Designing a minibinder against a copper amine oxidase N-terminal domain-containing protein

Our target is a copper amine oxidase N-terminal domain-containing protein from Cohnella, or possibly one domain of it.

Target sequence: MKKSMKKTAALMLGAAIAMSATGAAAYAEETAMPTKLWFQVGNYNVGIDDSVETLDTTPYIQNGVTFVPFAVIAEKSGARINYDGKKTIYMKKSNNKDTYTFTIGSDKYVFNGEEKTLAAKLTVKSGRVVVPLRDIGTLLGWKVVSYDNQKKIVQMTM

Starting binder: DLFEKYKPLMEKAAEILKEVVEKYPNDLVERRRASRRAIREFFKEQGVELVFVSVGVALPGLAPPKYILIIRDGDNEVRFDIKIDEDGNISIN

The predicted pose of the binder on its target:
């Protein structure tokens, strides 16, 4: 069990996929936007439709809020994010009109001159911006369709 | 030793990643996308099987970009951890 968990644990833990499907993720570069995402706490894999990509830091829960890396969910939503070199993250959605201003260390963001509030602060983990999954997912048009509380897996659709 | 056999190839890969970081220092989405595309194309051209890619999209000034590449050679896999520091120095372990 323990030995097989180390080599083949990807099969057991990777509901998504025992293997790092780097080749499969590569062909997702075309214009088609994914309609399914899943994240799992502590898992470096992110599920994107029928494939996976590798995260640069793992999802985690803090105070009941699930955090995920911002760059990957923005990318898979067709959004752009730009860092100002200090504490501001600008997000522009795929419609090229809606622009959001987030501040690292704050739960406030600005859209159309109006201040709004997230469930938790944008923060940094291992030098990467991490965001509240449900809030940012909703802004980007994702809907949570299931949550496996035992395995800590969140599935989302567009 | 497979690590030493492929280390020169990884040095070339790291230079490609460095160029992507320099091109997209603040556009985090495009940096991630361009890095994965460039690395996949490079290893395809070299005829080397790339089985794992992790691309770190660290904020400039907070952490160095970090990458994990795993290649397969026959029945063996070898892992490379690549970092590019703020001065552009590459370390491969």
């Amino acid at each position: 069990m323990k030995k097989s968990m180390k080599k083949t644990a990807a099969l057991m833990l990777g509901a998504a996929i025992a293997m790092s499907a780097t080749g499969a993720a590569a062909y997702a570069e075309e214009t088609a936007m994914p309609t399914k995402l899943w994240f799992q706490v502590g898992n470096y894999n992110v599920g994107i439709d029928d494939s996976v990509e590798t995260l640069d830091t793992t999802p985690y829960i803090q105070n009941g809020v699930t955090f995920v890396p911002f760059a990957v969910i923005a990318e898979k939503s067709g959004a752009r994010i730009n860092y100002d070199g200090k504490k501001t993250i600008y997000m522009k959605k795929s419609n090229n009109k809606d622009t959001y201003t987030f501040t690292i260390g704050s739960d406030k963001y600005v859209f159309n001159g109006e201040e709004k509030t997230l469930a938790a602060k944008l923060t940094v983990k291992s030098g990467r911006v991490v965001v509240p999954l449900r809030d940012i997912g909703t802004l980007l048009g994702w809907k949570v369709v299931s949550y496996d509380n035992q395995k800590k897996i969140v599935q989302m659709t567009m | 030793d497979l690590f030493e056999k492929y280390k020169p190839l990884m040095e070339k890969a790291a230079e490609i990643l460095k160029e992507v970081v320099e091109k997209y220092p603040n556009d985090l989405v495009e940096r991630r996308r361009a890095s994965r595309r460039a690395i996949r194309e490079f290893f395809k051209e070299q005829g080397v099987e790339l089985v794992f890619v992790s691309v770190g999209v660290a904020l400039p000034g907070l952490a160095p970009p970090k990458y994990i590449l795993i290649i397969r050679d026959g029945d063996n896999e070898v892992r490379f951890d690549i970092k590019i520091d703020e001065d552009g120095n590459i370390s491969i372990n």

All the structures here are predicted, and every binding outcome is computed from them rather than measured.

1. We begin with P to I at position 64, in a binder loop where the proline just grazes the target's R128. Predicted engagement of the target wanes sharply, so the starting design remains the running best. The isoleucine finds no steady partner, and the binder moves, losing contacts with the target's T54, D56 and V124. Proline restricts the backbone, so its job may be to shape this loop.

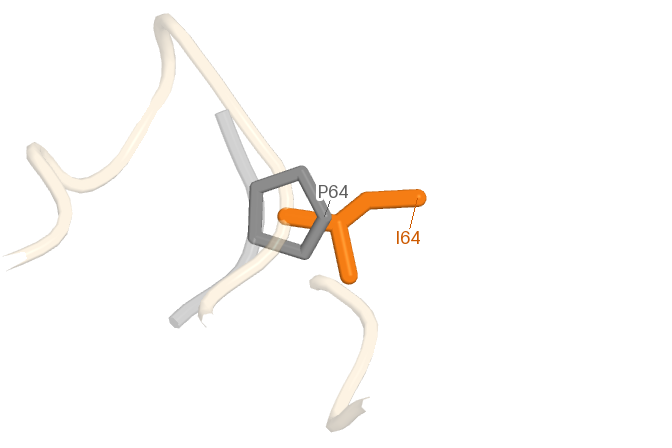
P to I at position 64, with the old binder laid onto the new pose; old side chains are gray, new ones orange and target residues blue, though none is near enough to draw here. Only one of the repeated predictions is pictured each time, with dashes for its possible hydrogen bonds; the text goes by what most predictions agree on, which may be fewer bonds.

2. Next is A to E at position 58, a loop alanine resting against the target's R128. The modelled grip loosens greatly, and we keep alanine. The variant cannot be placed on the target with confidence. Glutamate beside arginine sounds attractive, but there may be too little room for it.

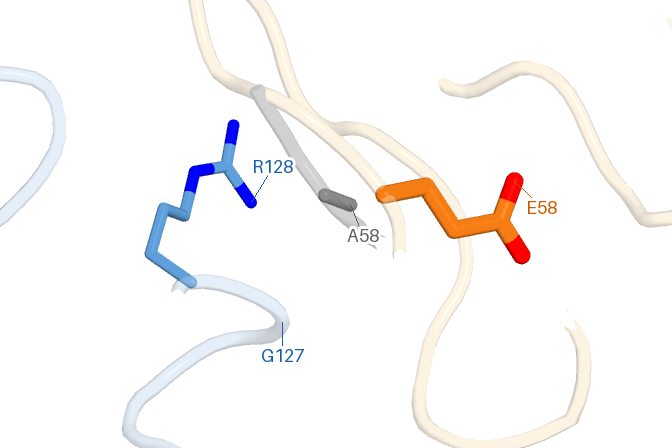
A to E at position 58, with the target's G127 and R128.

3. At the same alanine beside the target's R128, we try A to Y at position 58. Binding is predicted to deteriorate, so alanine stays. The tyrosine lies against R128 and hydrogen-bonds to it, but the binder shifts and its S54 leaves the target's T54. Together with the glutamate, this suggests that the site prefers a small side chain.

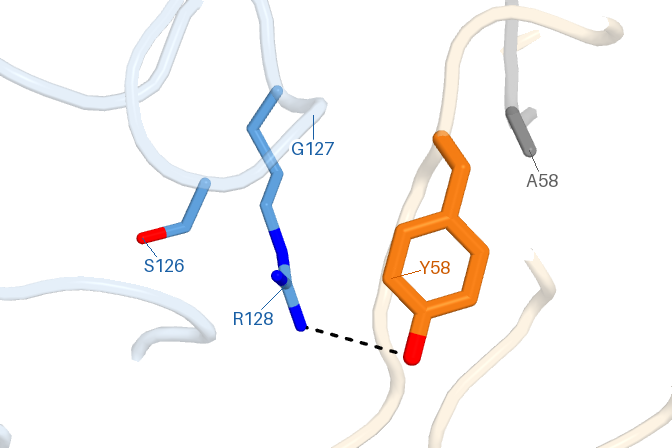
A to Y at position 58, with the target's S126, G127 and R128.

4. Now take L to P at position 28, in the binder's second helix. The leucine touches the target's strand residue I81, and their backbones share a hydrogen bond. Predicted affinity goes down steeply, and we drop the swap. No reliable placement emerges. Proline lacks a backbone amide hydrogen and constrains the chain, so it may disrupt that pairing.

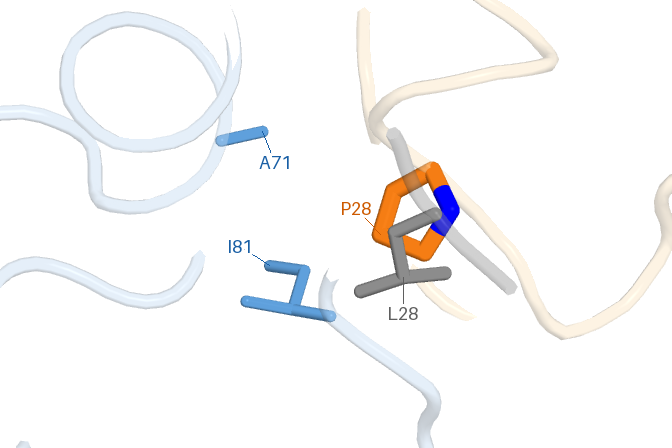
L to P at position 28, with the target's A71 and I81.

5. Consider L to K at position 59. This loop leucine nestles against the target's Y83 and V129 and makes a backbone hydrogen bond with its G127. Computed engagement wanes severely, so we keep leucine. The prediction settles on no trustworthy arrangement, plausibly because a charge is costly to bury among these largely nonpolar side chains.

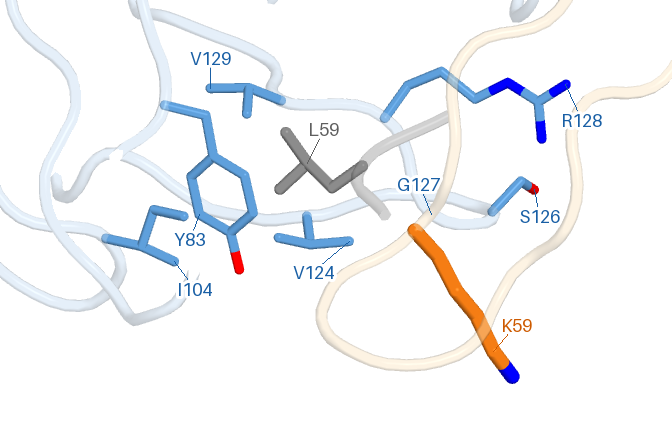
L to K at position 59, laid onto the earlier design's pose, with target residues including Y83, G127 and V129.

6. We turn to V to N at position 55, a loop valine in faint contact with the target's D56. The predicted grip loosens, and valine stays. The asparagine hydrogen-bonds to the target's T54 backbone, and its own backbone bonds to D56. The binder resettles, gaining other contacts but losing the one between its S54 and the target's T54. Perhaps the new bonds do not repay the cost of stripping water from polar groups.

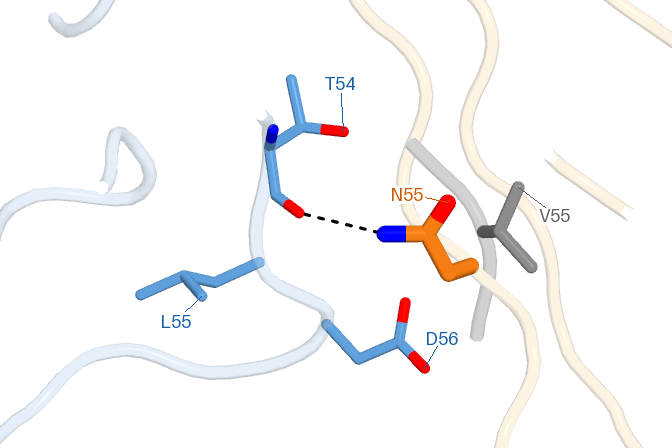
V to N at position 55, with the target's T54, L55 and D56.

7. In the binder's first strand comes F to S at position 52, where the ring leans on the target's T54. Binding is expected to persist about unchanged, and the running best stands. The serine only brushes the target's A21 and T54. As the binder shifts, its R32 reaches the target's A71, while its V57 loses a hydrogen bond to the target's D56. The ring appears dispensable.

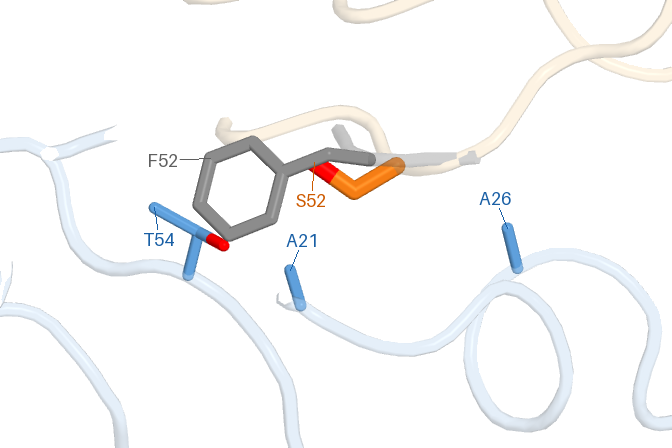
F to S at position 52, with the old binder laid onto the new pose and the target's A21, A26 and T54.

8. Next is N to V at position 26. This loop asparagine lies against the target's Y83, their backbones hydrogen-bonded. Predicted affinity goes down a long way, so we retain asparagine. The valine keeps the backbone bond but touches the target's N82 instead, in an altered pose. Its branched side chain may suit the turn into the helix poorly.

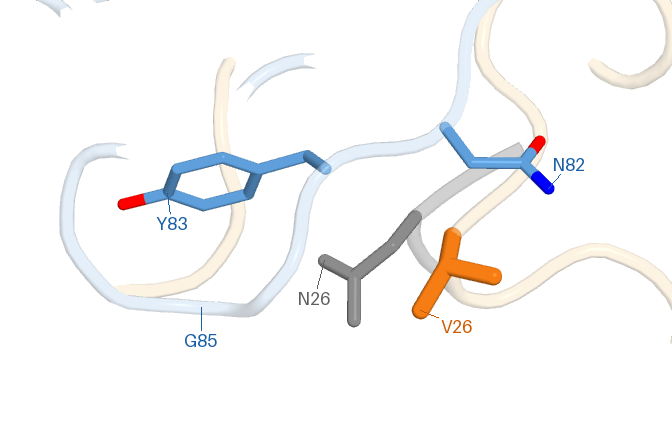
N to V at position 26, with the target's N82, Y83 and G85.

9. In the second helix we try R to N at position 33, where the arginine sits near another positive charge, the target's R80. Modelled engagement wanes markedly, and arginine stays. The asparagine meets the target's E75, while the binder's R36 loses its close fit against the target's E53 and approaches the target's K76. The shifted binder may have traded one repulsion for another.

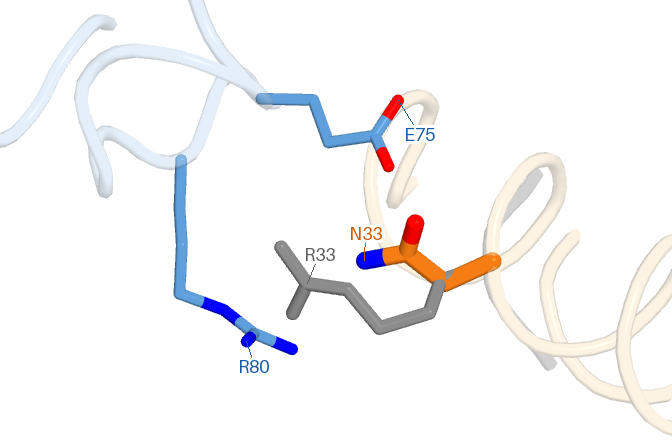
R to N at position 33, with the target's E75 and R80.

10. We return to the leucine against the target's Y83 and V129 with L to N at position 59. The computed grip loosens drastically, and we discard the swap. As with lysine, there is no dependable placement, which suggests that even an uncharged polar group is unwelcome in this hydrophobic patch.

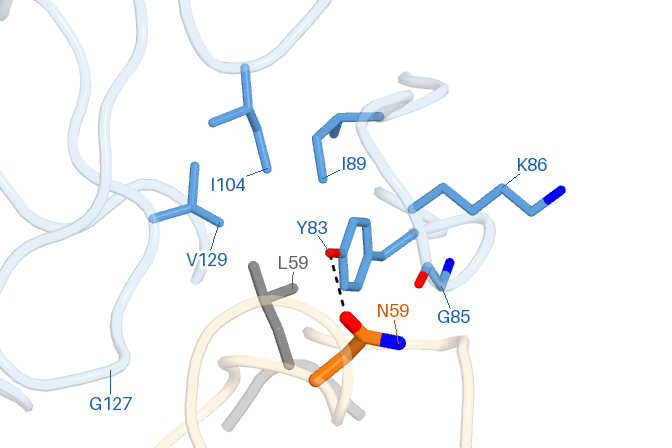
L to N at position 59, with target residues including Y83, I104, G127 and V129.

11. Now take G to S at position 56, a loop glycine that skims the target's D56 and R128. Binding is predicted to improve greatly, and this variant becomes the running best. The serine hydrogen-bonds to the target's R128. Its small hydroxyl seems to reach a partner without disturbing the other contacts, and serine may also make the loop less floppy.

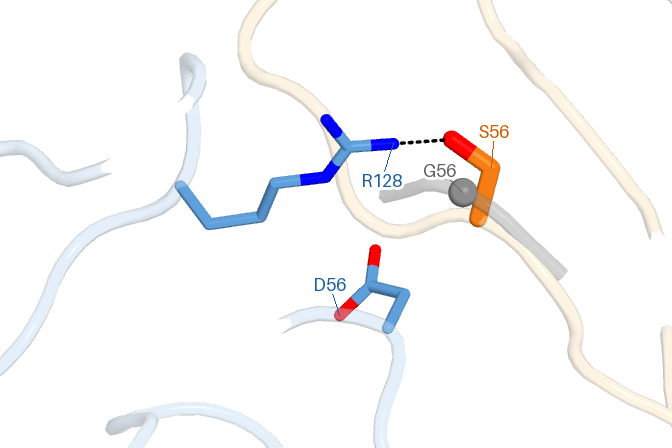
G to S at position 56, with the target's D56 and R128.

12. With S56 in the binder, we try L to I at position 59, where leucine contacts the target's Y83, V129 and G127. Predicted affinity goes down sharply, so leucine remains. Isoleucine keeps the same partners, backbone bond included, although the binder moves. The contacts alone do not explain the drop; perhaps the site demands leucine's shape as well as its greasiness.

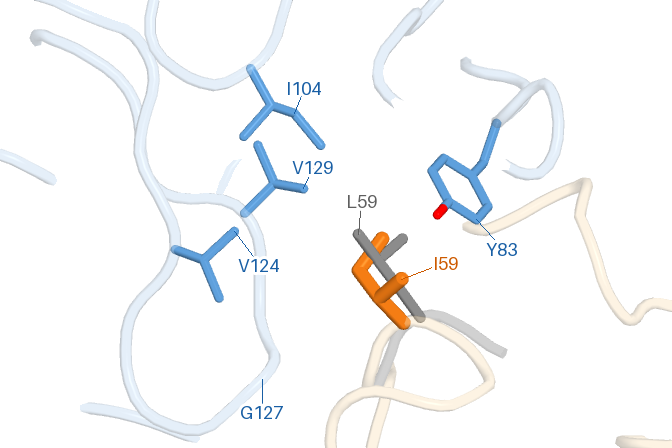
L to I at position 59, with the target's Y83, I104, V124, G127 and V129.

13. Consider D to Y at position 27, a loop aspartate lightly touching the target's I81 and N82. Predicted engagement wanes, and we keep aspartate. The tyrosine rests on N82 and the binder repositions. Some contacts form, but its V29 and V57 part from the target's I81 and A71, respectively. Those nonpolar losses may outweigh the gains.

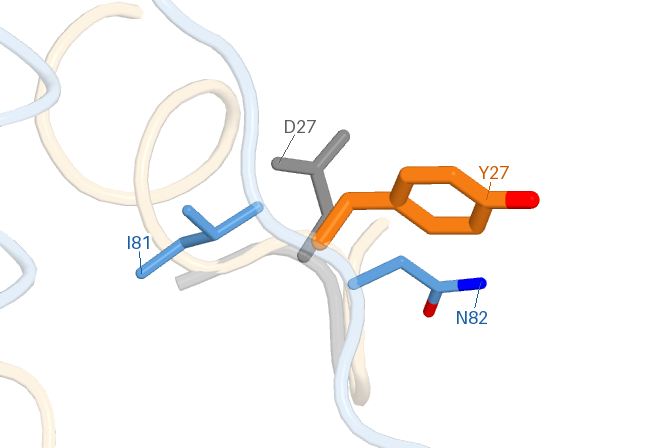
D to Y at position 27, with the target's I81 and N82.

14. Next is R to N at position 32. This helix arginine forms salt bridges with the target's E53 and E75, hydrogen-bonds to its T54 backbone and lies against its V72, near its K76. The modelled grip loosens greatly, so arginine stays. Asparagine scarcely reaches the target's A71 and E75, and the displaced binder loses its backbone bond to the target's I81. A short, neutral side chain apparently cannot replace the link between the two glutamates.

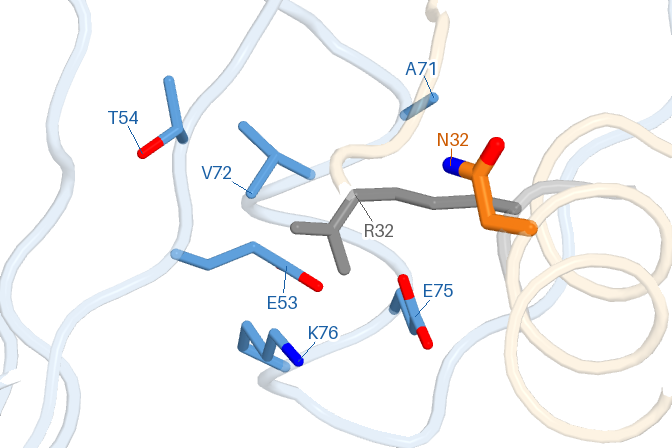
R to N at position 32, with target residues including E53, A71 and E75.

15. At that same arginine between the target's E53 and E75, we try R to K at position 32. Binding is expected to deteriorate severely, and the running best holds. Lysine keeps both salt bridges, but loses the target's T54 backbone and V72 as the binder shifts. Charge alone seems insufficient; arginine's broad, flat tip can donate hydrogen bonds to several partners at once.

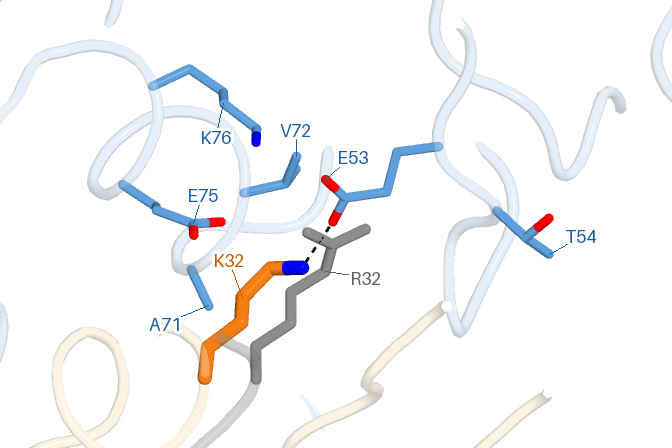
R to K at position 32, with target residues including E53, T54, V72 and E75.

16. We revisit the ring on the target's T54 with F to G at position 52. Predicted affinity goes up, and this swap joins S56 in the running best. Glycine makes no lasting contact with the target, so the contacts do not explain the gain. Shedding bulk may help, but serine here made little difference, albeit before the binder had S56.

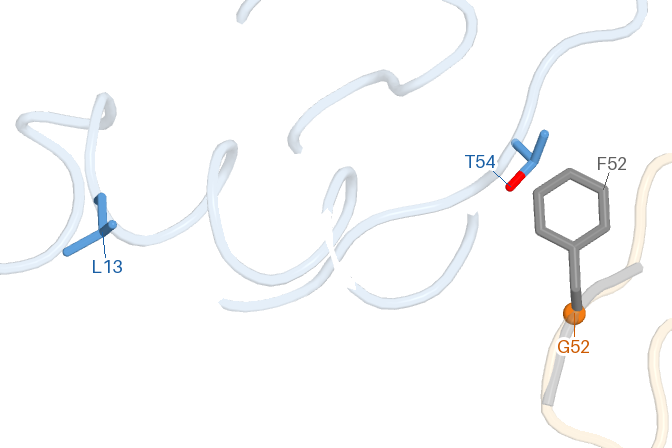
F to G at position 52, with the target's L13 and T54.

17. In the binder's third strand comes E to L at position 77, where glutamate grazes the target's K2, S4 and M5. Computed engagement persists essentially unchanged, and we keep glutamate. The leucine has no consistent target partner, suggesting that this position contributes little to the interface.

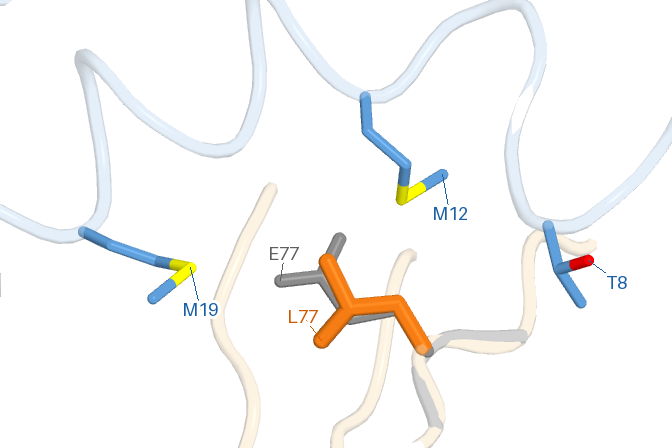
E to L at position 77, with the old binder laid onto the new pose and the target's T8, M12 and M19.

The overall best design carries G to S at position 56 and F to G at position 52. It is predicted to bind far better than the start, with a confidently modelled interface.

Final binder: DLFEKYKPLMEKAAEILKEVVEKYPNDLVERRRASRRAIREFFKEQGVELVGVSVSVALPGLAPPKYILIIRDGDNEVRFDIKIDEDGNISIN

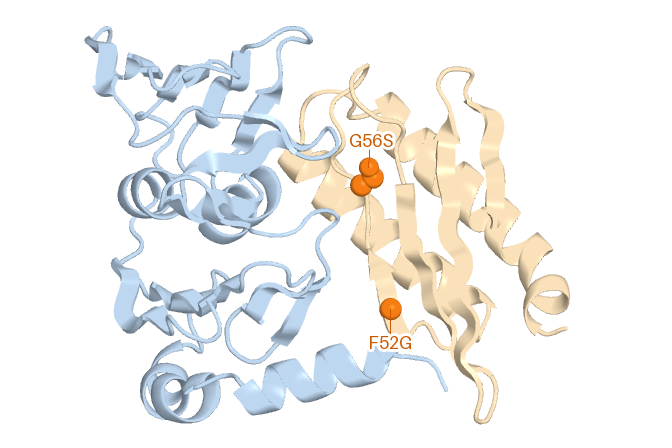
The whole final complex, with the target pale blue, the binder pale orange and the side chains that differ from the start as orange spheres.

So what does this target want? The predictions favor two anchoring regions. In the first, the binder's N26 and L28 pair their backbones with the target's Y83 and I81, and the binder's V29 lies against the target's helix at A74 and E75. Arginine at binder position 32 spans the target's E53 and E75, supported by the binder's R33 and R36, while the binder's D27 forms a salt bridge with the target's R80.

In the second, a binder loop, they favor serine at 56 and a small alanine at 58 beside the target's R128, and specifically leucine at 59 against the target's Y83 and V129. Nearby in the binder, they prefer glycine at 52, valine at 55 and proline at 64.

The predictions argue against proline at binder position 28, bulk at 58 and polar side chains at 59. They also warn against seemingly conservative swaps at the anchors, such as lysine at 32 or isoleucine at 59.